A nanobody against a Dabb family protein

The target was a Dabb family protein from a Saprospiraceae bacterium.

Target sequence: MNRRLFNSLGFTSLLAPMTGFNISLESKDPKQMKDIFIHHVFVWLKNPESESDLSQLIEGLQGLTKIKSIKSYHLGVPAATKRDVIDATYAVSWLTIFANSADEQAYQIDQIHLDFIKNYKHLWSKIVVYDSIDHE

Starting nanobody, numbered sequentially along the chain: EVQLVESGGGLVQPGGSLRLSCAASGYPISRLIVGWYRQAPGKGREFVAAILLGGETLYADSVKGRFTISRDNSKNTVYLQMNSLRAEDTAVYYCAAVDPRIPGDFYWGQGTQVTVSS

Structure prediction before any mutation:
Amino acid sequence: MNRRLFNSLGFTSLLAPMTGFNISLESKDPKQMKDIFIHHVFVWLKNPESESDLSQLIEGLQGLTKIKSIKSYHLGVPAATKRDVIDATYAVSWLTIFANSADEQAYQIDQIHLDFIKNYKHLWSKIVVYDSIDHE
Amino acid sequence: EVQLVESGGGLVQPGGSLRLSCAASGYPISRLIVGWYRQAPGKGREFVAAILLGGETLYADSVKGRFTISRDNSKNTVYLQMNSLRAEDTAVYYCAAVDPRIPGDFYWGQGTQVTVSS
């Protein structure tokens, strides 16, 4: 109930122009992520019952966290939720956030990423990728 | 299917220059992220340079200021100009490319040998 009192920092001049051109300062919602590129990958294993294969996939994905162009990330497994609209058939959810498309391209060409694909691609049967940017 | 052919490697003295070429066929190079990688004997493969879709360039710290990557869409080719070469630049140089808008792995060339020795 007190978000507006707690969000006074969202009105700071951190968004003030540093390049000499004035843009209207707008209040920022601290819950909103803006000016990002989201790269979200869901992975299905060839052997979904193999704990060893799951552990190897997670190890490989943990290695990707060293890539410098990643702004933030989350490595997850399906939550224990059950509704008709929930797809919990994947093994791993790999969420990465970048500042922009160029940083995501830098991630893709990074040797760590290329080594990950080479060494671990035999583990998965399917990958689904959702790339998204700000709606505005 | 994308095919990549590297050329331009050879033997050169320290301080010399070489220009490597990565010629693509079967696909427009303008739609590809293209990178150069190198592997010296007994070592892992390492990133050298890349050119992104928007024309931005990336370089490994060890080559910044000495190497320049460029793209010529009319020749469907990416170049790596290597100046001020050092013995530690000796390696097989590979180009690799991917279209980030479609599913698939990177395409790799077969490599070109660069040897820097006096």

All structures and outcomes described here were predicted by computation, and none was measured in the laboratory.

The first round swapped the binder's Ile33, in CDR1, to Thr, which was predicted to diminish binding sharply. Isoleucine had rested against the target's Gln105 and Ile109, whereas the variant could not be placed reliably on the target. Threonine is smaller and more polar, and probably covered this helical surface poorly.

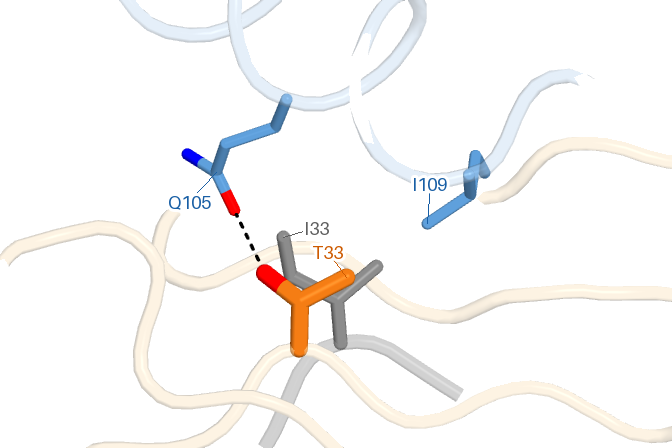
Ile33 to Thr beside target Gln105 and Ile109, with the old side chain gray, the new one orange and target residues blue. Dashes in these pictures mark polar contacts in a single prediction; only those that persist from model to model count as bonds in the text.

Next, Leu52 to Phe in CDR2 was disfavored by the calculation. The leucine had lain against target Ala102 and Gln105, and with phenylalanine no dependable binding arrangement emerged. Both residues are hydrophobic, so the ring's size or shape was the likelier difficulty. The starting design remained the reference, the best so far and the basis for the next swap.

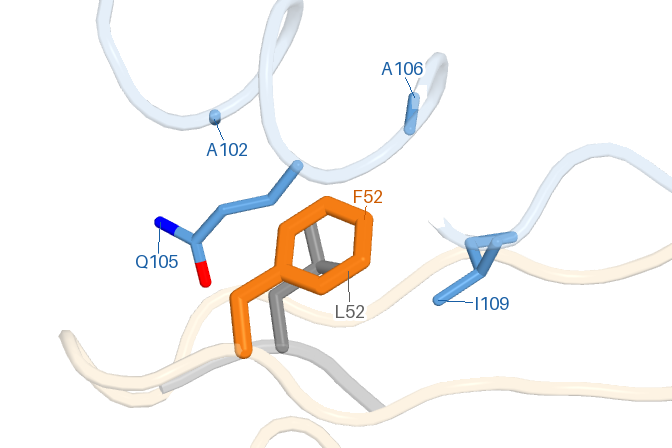
Leu52 to Phe, with target Ala102, Gln105, Ala106 and Ile109.

Pro100 to Lys, in CDR3, was predicted to boost binding. Proline had only grazed target Gln108, while lysine formed salt bridges with target Glu104 and Asp131. A long, positively charged side chain appeared to suit this acidic patch between helix and strand. Elsewhere, binder Tyr37 gained contact with target Gln111 and binder Val98 with target Ile109, while the binder's Phe47 and Ala50 came away from Ile109. The Lys100 design became the reference.

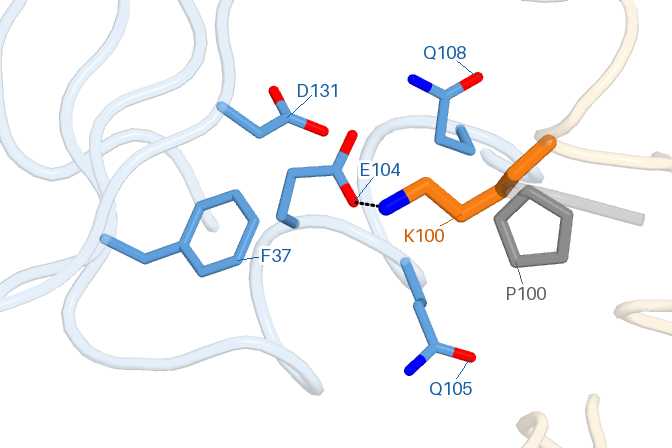
Pro100 to Lys, with target Phe37, Glu104, Gln105, Gln108 and Asp131.

Swapping Ile33 to Trp gave a design far inferior by the score. In the reference, this CDR1 isoleucine met target Gln105, Gln108 and Ile109; with tryptophan, the binder's placement became uncertain. The bulky indole probably could not fit. Together with the threonine result, this suggested a site selective for a hydrophobic side chain of moderate size.

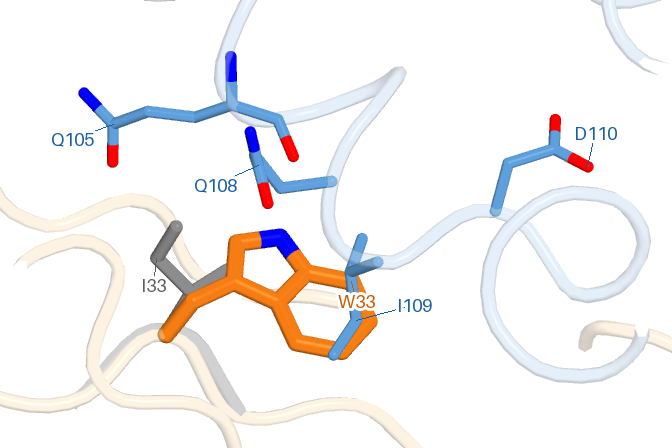
Ile33 to Trp, superimposed on the earlier design's pose, with target Gln105, Gln108, Ile109 and Asp110.

The fifth round paired Val98 to Gly with Gly104 to Ser in CDR3, and the calculation disfavored the combination. Removing the valine side chain gave up its packing against target Gln108 and Ile109. Gly104 had made a backbone hydrogen bond to target Lys121, but serine only brushed that residue and its neighbors. The binder's Phe47, Ala50 and Phe106 picked up contact with Ile109, while its Tyr37 lost target Gln111 and Phe106 lost target Ile117. Either swap could have caused the decline.

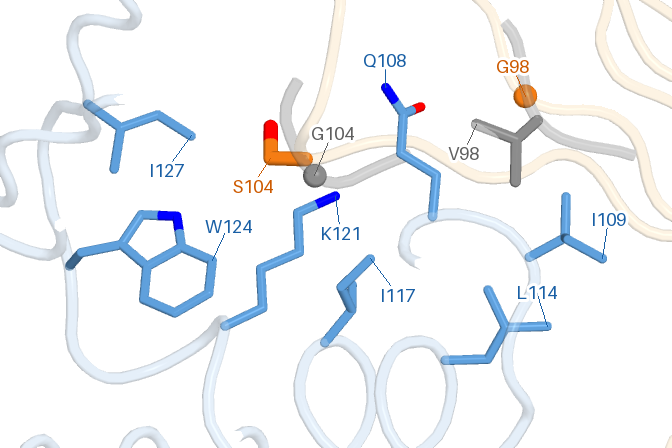
Val98 to Gly and Gly104 to Ser, with target residues including Gln108, Ile109 and Lys121.

Leu58 to Phe in CDR2, made with Ala97 to Thr in CDR3, was predicted to diminish binding greatly. Leu58 had leaned on target Ala106, and Ala97 had lightly touched target Ile109. The variant yielded no trustworthy complex. Both swaps added bulk near the target's helical face, so crowding was plausible, though it could not be assigned to either.

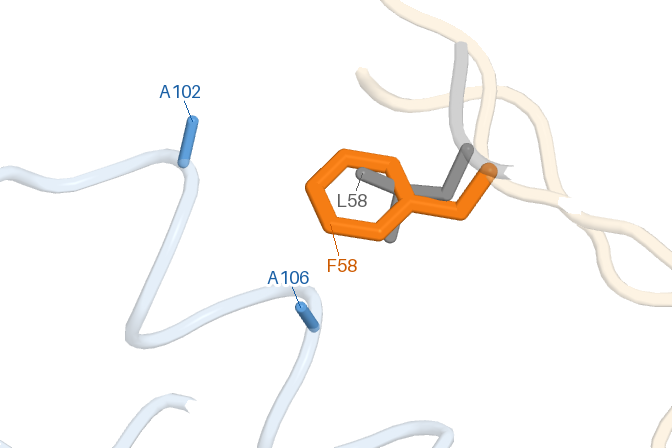
Leu58 to Phe, with target Ala102 and Ala106.

The CDR3 swaps Ile102 to Arg and Asp105 to Glu were together superior by the score. The contacts did not explain why. Position 102 had no stable contact with the target before or after, and the salt bridge from Asp105 to target Lys121 dwindled to a marginal touch with glutamate. Both swaps joined Lys100 in the reference, their separate contributions unknown.

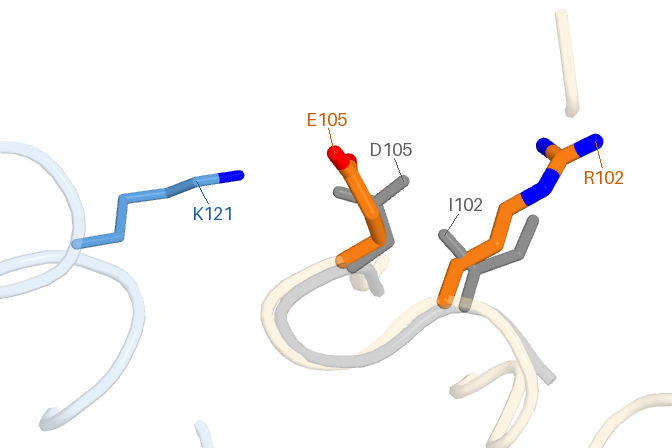
Ile102 to Arg and Asp105 to Glu, with target Lys121.

In the eighth round, Gly35 to Phe in CDR1 and Leu53 to Ile in CDR2 were strongly disfavored by the calculation. Ile53 preserved leucine's packing and backbone hydrogen bond with target Gln105. Where glycine had scarcely reached target Ile109, Phe35 pressed against both it and target Leu114. However, binder Val98 lost target Gln108 and Ile109, and binder Phe106 lost target Lys118. The new ring may have displaced CDR3, although the paired swaps left the cause unresolved.

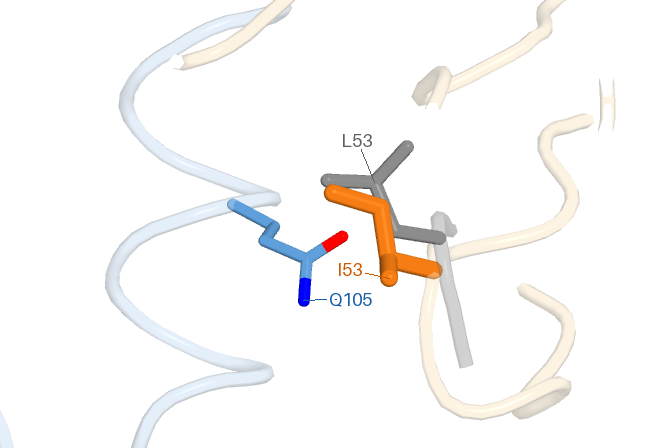
Leu53 to Ile, with target Gln105.

Phe106 to Gly, in CDR3, was favored by the calculation. The ring had covered target Leu114, Ile117 and Lys118, whereas glycine merely skimmed Leu114 and Ile117. Binder Gly104 also lost its backbone hydrogen bond to target Lys121, but the framework's Tyr37 gained one to the backbone of target Gln111. Removing the ring may have let the framework settle more closely, outweighing the lost packing. Gly106 was carried into the reference.

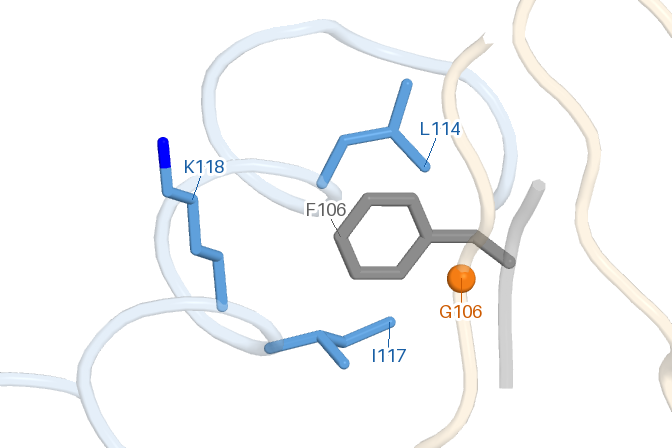
Phe106 to Gly, with target Leu114, Ile117 and Lys118.

Combining Val34 to Leu in CDR1 with Gly104 to Arg in CDR3 proved greatly inferior by the score. Position 34 stayed at the fringe of target Ile109. Gly104 had lightly touched target Ile117, Lys121, Trp124 and Ile127; arginine grazed only the isoleucines, and binder Pro103 lost contact with target Val129. A large charged group may have suited this mostly hydrophobic patch poorly, but an effect of Leu34 could not be excluded.

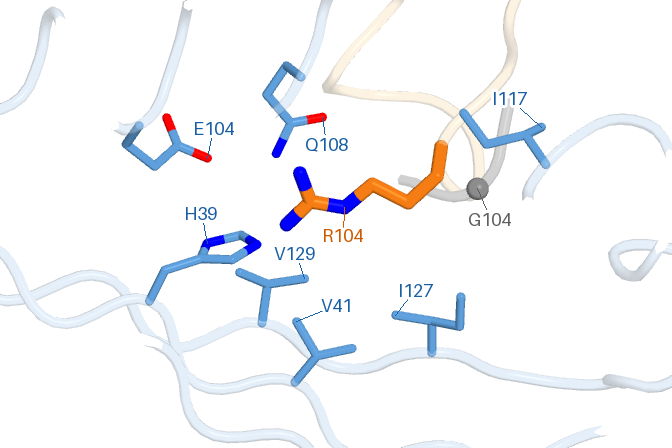
Gly104 to Arg, with target residues including Ile117, Ile127 and Val129.

Gly106 to Tyr was predicted to diminish binding. Tyrosine lay against target Ile117 and Lys118, making fuller contact than glycine had, and binder Gly104 regained its hydrogen bond to target Lys121. Yet the bond from binder Tyr37 to the backbone of target Gln111 disappeared. This reversed the exchange seen on removing phenylalanine and strengthened the inference that an aromatic ring here interfered with the seating of the framework.

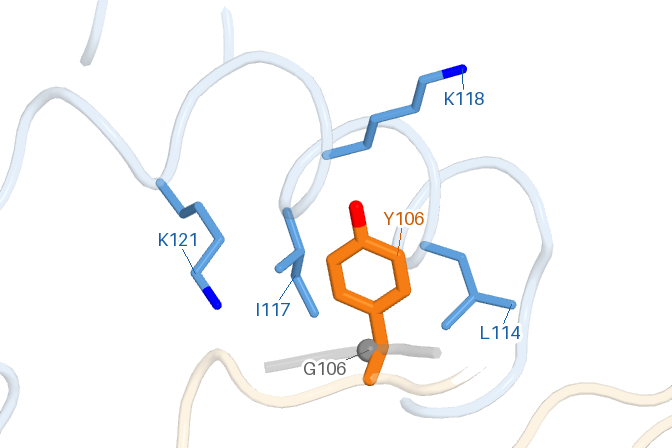
Gly106 to Tyr, with target Leu114, Ile117, Lys118 and Lys121.

The twelfth round changed Pro103 to Ile in CDR3, a swap the calculation disfavored. Proline had spanned Ile127 and Val129 on a target strand, while isoleucine retained only Ile127. Hydrophobic character alone seemed insufficient. Proline's compact ring, which also restricts the backbone, probably held the loop in a shape that matched the strand.

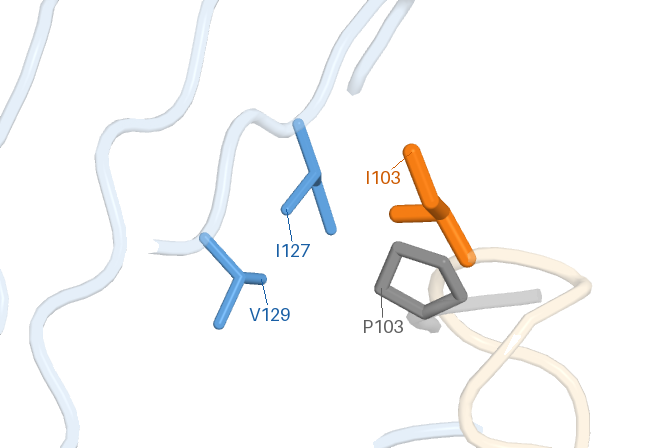
Pro103 to Ile, with target Ile127 and Val129.

A design carrying Ala97 to Glu and Gly104 to Trp, both in CDR3, was inferior by the score. In place of glycine's faint contacts, tryptophan nestled among target Val41, Val43, Leu61, Trp94, Phe116, Ile117, Trp124 and Ile127 and hydrogen-bonded to target His113. Glu97 kept alanine's light touch on target Ile109 but not on Leu114, and binder Tyr37 lost its bond to the backbone of target Gln111. A carboxylate beside hydrophobic residues may have been costly, or the indole may have shifted the interface. The effect of Trp104 alone remained unknown.

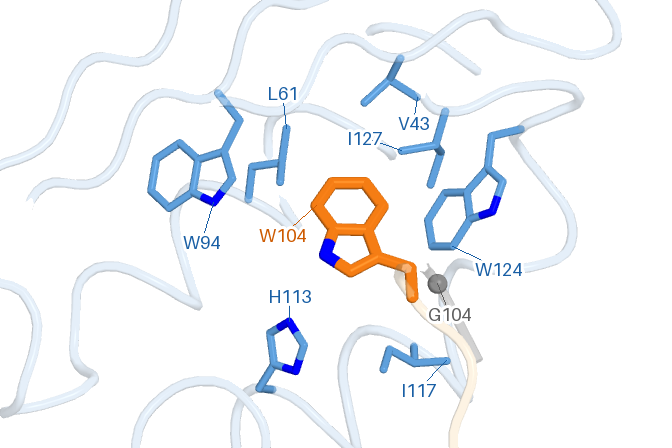
Gly104 to Trp, with target residues including Trp94, His113, Ile117 and Trp124.

Gly35 to Val left predicted binding essentially unchanged. Valine turned a glancing contact with target Ile109 into firm packing, while binder Leu58 parted from target Ala106. The gain and loss may have offset each other. This CDR1 site seemed to have room for a small branched side chain, but the reference kept glycine.

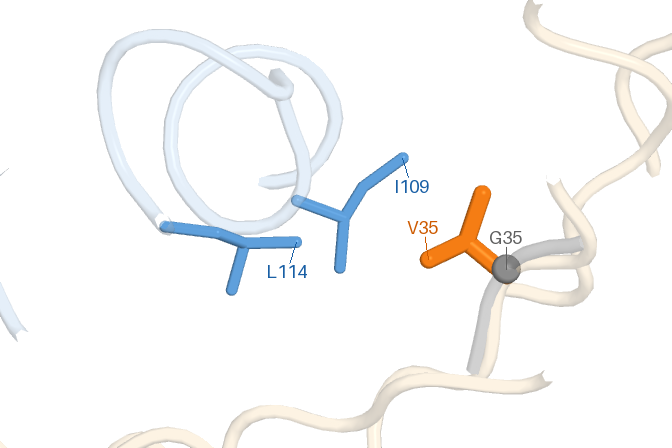
Gly35 to Val, with target Ile109 and Leu114.

Glu56 to Pro, in CDR2, was about level with the reference by the score and was not retained. Glutamate had hardly touched target Ala102, and proline made no lasting contact. That charge and backbone freedom could both change with so little effect suggested a peripheral position.

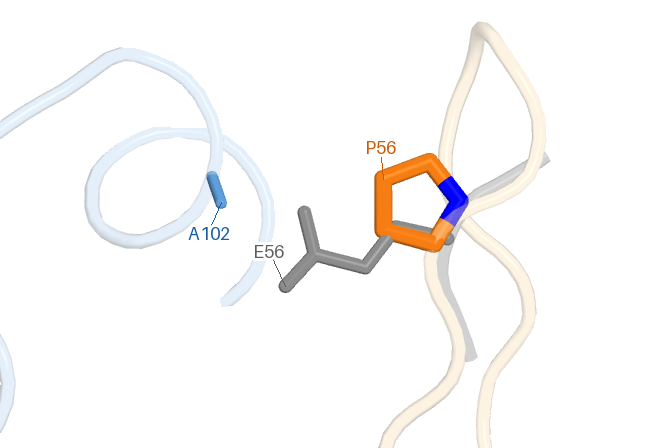
Glu56 to Pro, with target Ala102.

Changing Pro103 to Lys was predicted to diminish binding. Proline's packing against target Ile127 and Val129 gave way to a slight brush with Ile127. These aliphatic side chains offered no partner for a charge. As with isoleucine at this position, the loss of proline's shape and of the Val129 contact probably mattered.

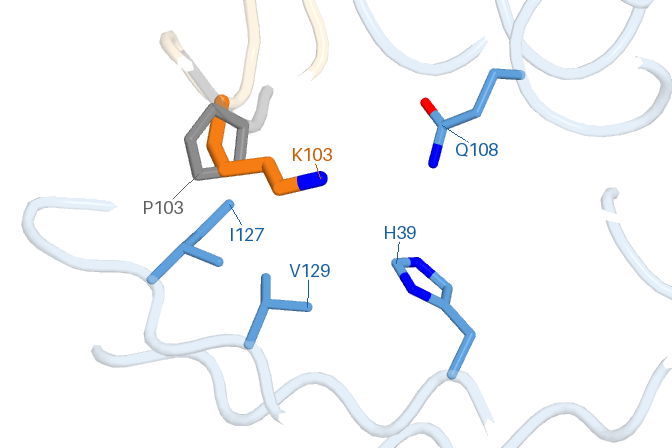
Pro103 to Lys, with target His39, Gln108, Ile127 and Val129.

Leu53 to Phe, in CDR2, was disfavored by the calculation. The backbone hydrogen bond to target Gln105 survived, but leucine's packing against that residue did not. Binder Lys100 also lost its salt bridges to target Glu104 and Asp131. The larger ring thus appeared to disturb an interaction made by a different loop.

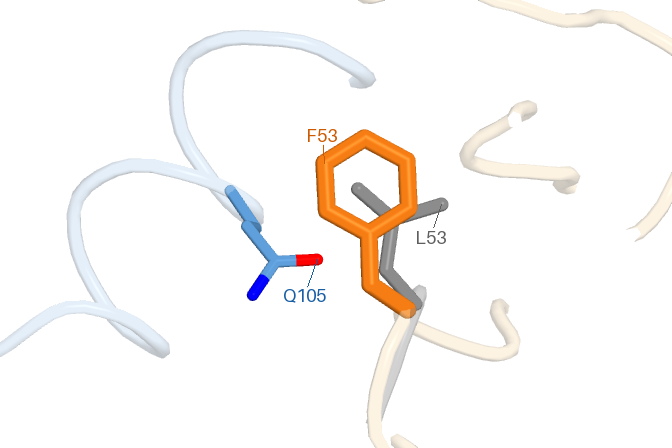
Leu53 to Phe, with target Gln105.

Ile33 to Lys in CDR1, together with Gly106 to Ile in CDR3, was far inferior by the score. Ile33 had sat against target Gln105, Gln108 and Ile109, and Gly106 had just reached target Leu114 and Ile117; the variant had no reliable bound arrangement. Earlier rounds made both charge at position 33 and bulk at position 106 plausible causes, and this round did not separate them.

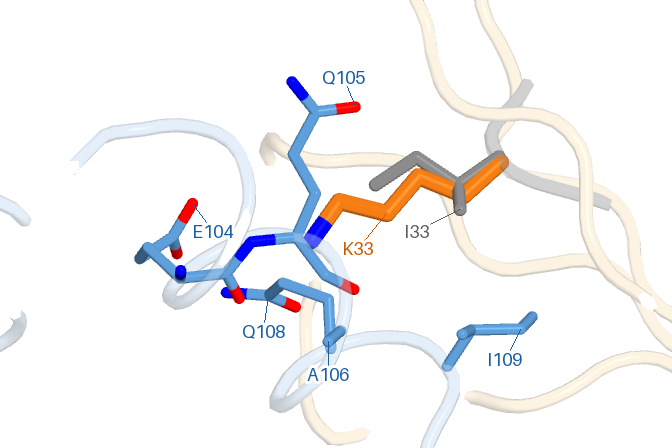
Ile33 to Lys, superimposed on the earlier design's pose, with target residues including Gln105, Gln108 and Ile109.

The best design overall was the reference established in the ninth round, carrying Pro100 to Lys, Ile102 to Arg, Asp105 to Glu and Phe106 to Gly. It was far superior to the start by the score, and its interface was predicted with confidence.

Final nanobody: EVQLVESGGGLVQPGGSLRLSCAASGYPISRLIVGWYRQAPGKGREFVAAILLGGETLYADSVKGRFTISRDNSKNTVYLQMNSLRAEDTAVYYCAAVDKRRPGEGYWGQGTQVTVSS

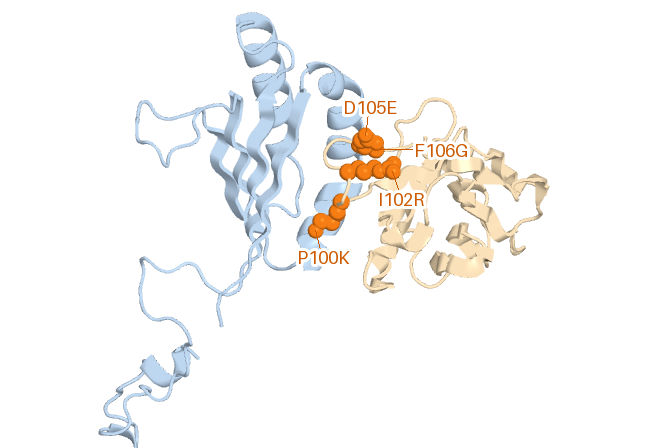
The final complex, with the target pale blue, the binder pale orange and side chains that differ from the start as orange spheres.

Against this target, the predictions favored medium-sized aliphatic side chains along the helical surface from Ala102 to Leu114, supplied by the binder's Ile33, Leu52, Leu53, Leu58 and Val98. They also favored lysine at binder position 100, facing target Glu104 and Asp131, and proline at 103, against target Ile127 and Val129. The framework, though never varied, completed the modelled interface: its Tyr37 hydrogen-bonded to the backbone of target Ile109 and Gln111, its Arg45 met Gln111, and its Trp108 met target Leu114. Glycine was preferred at binder position 106, while Arg102 and Glu105 were supported only as a pair.

The predictions argued against making the binder's Ile33 polar or much larger, replacing Pro103, or placing aromatic rings at 52, 53 or 106. Valine at 35 and proline at 56 were tolerated without benefit. Replacements of Gly104 were disfavored, but were only ever tried alongside another swap. Added packing brought no predicted gain where it came at the expense of the Val98 contacts or the hydrogen bonding of Tyr37.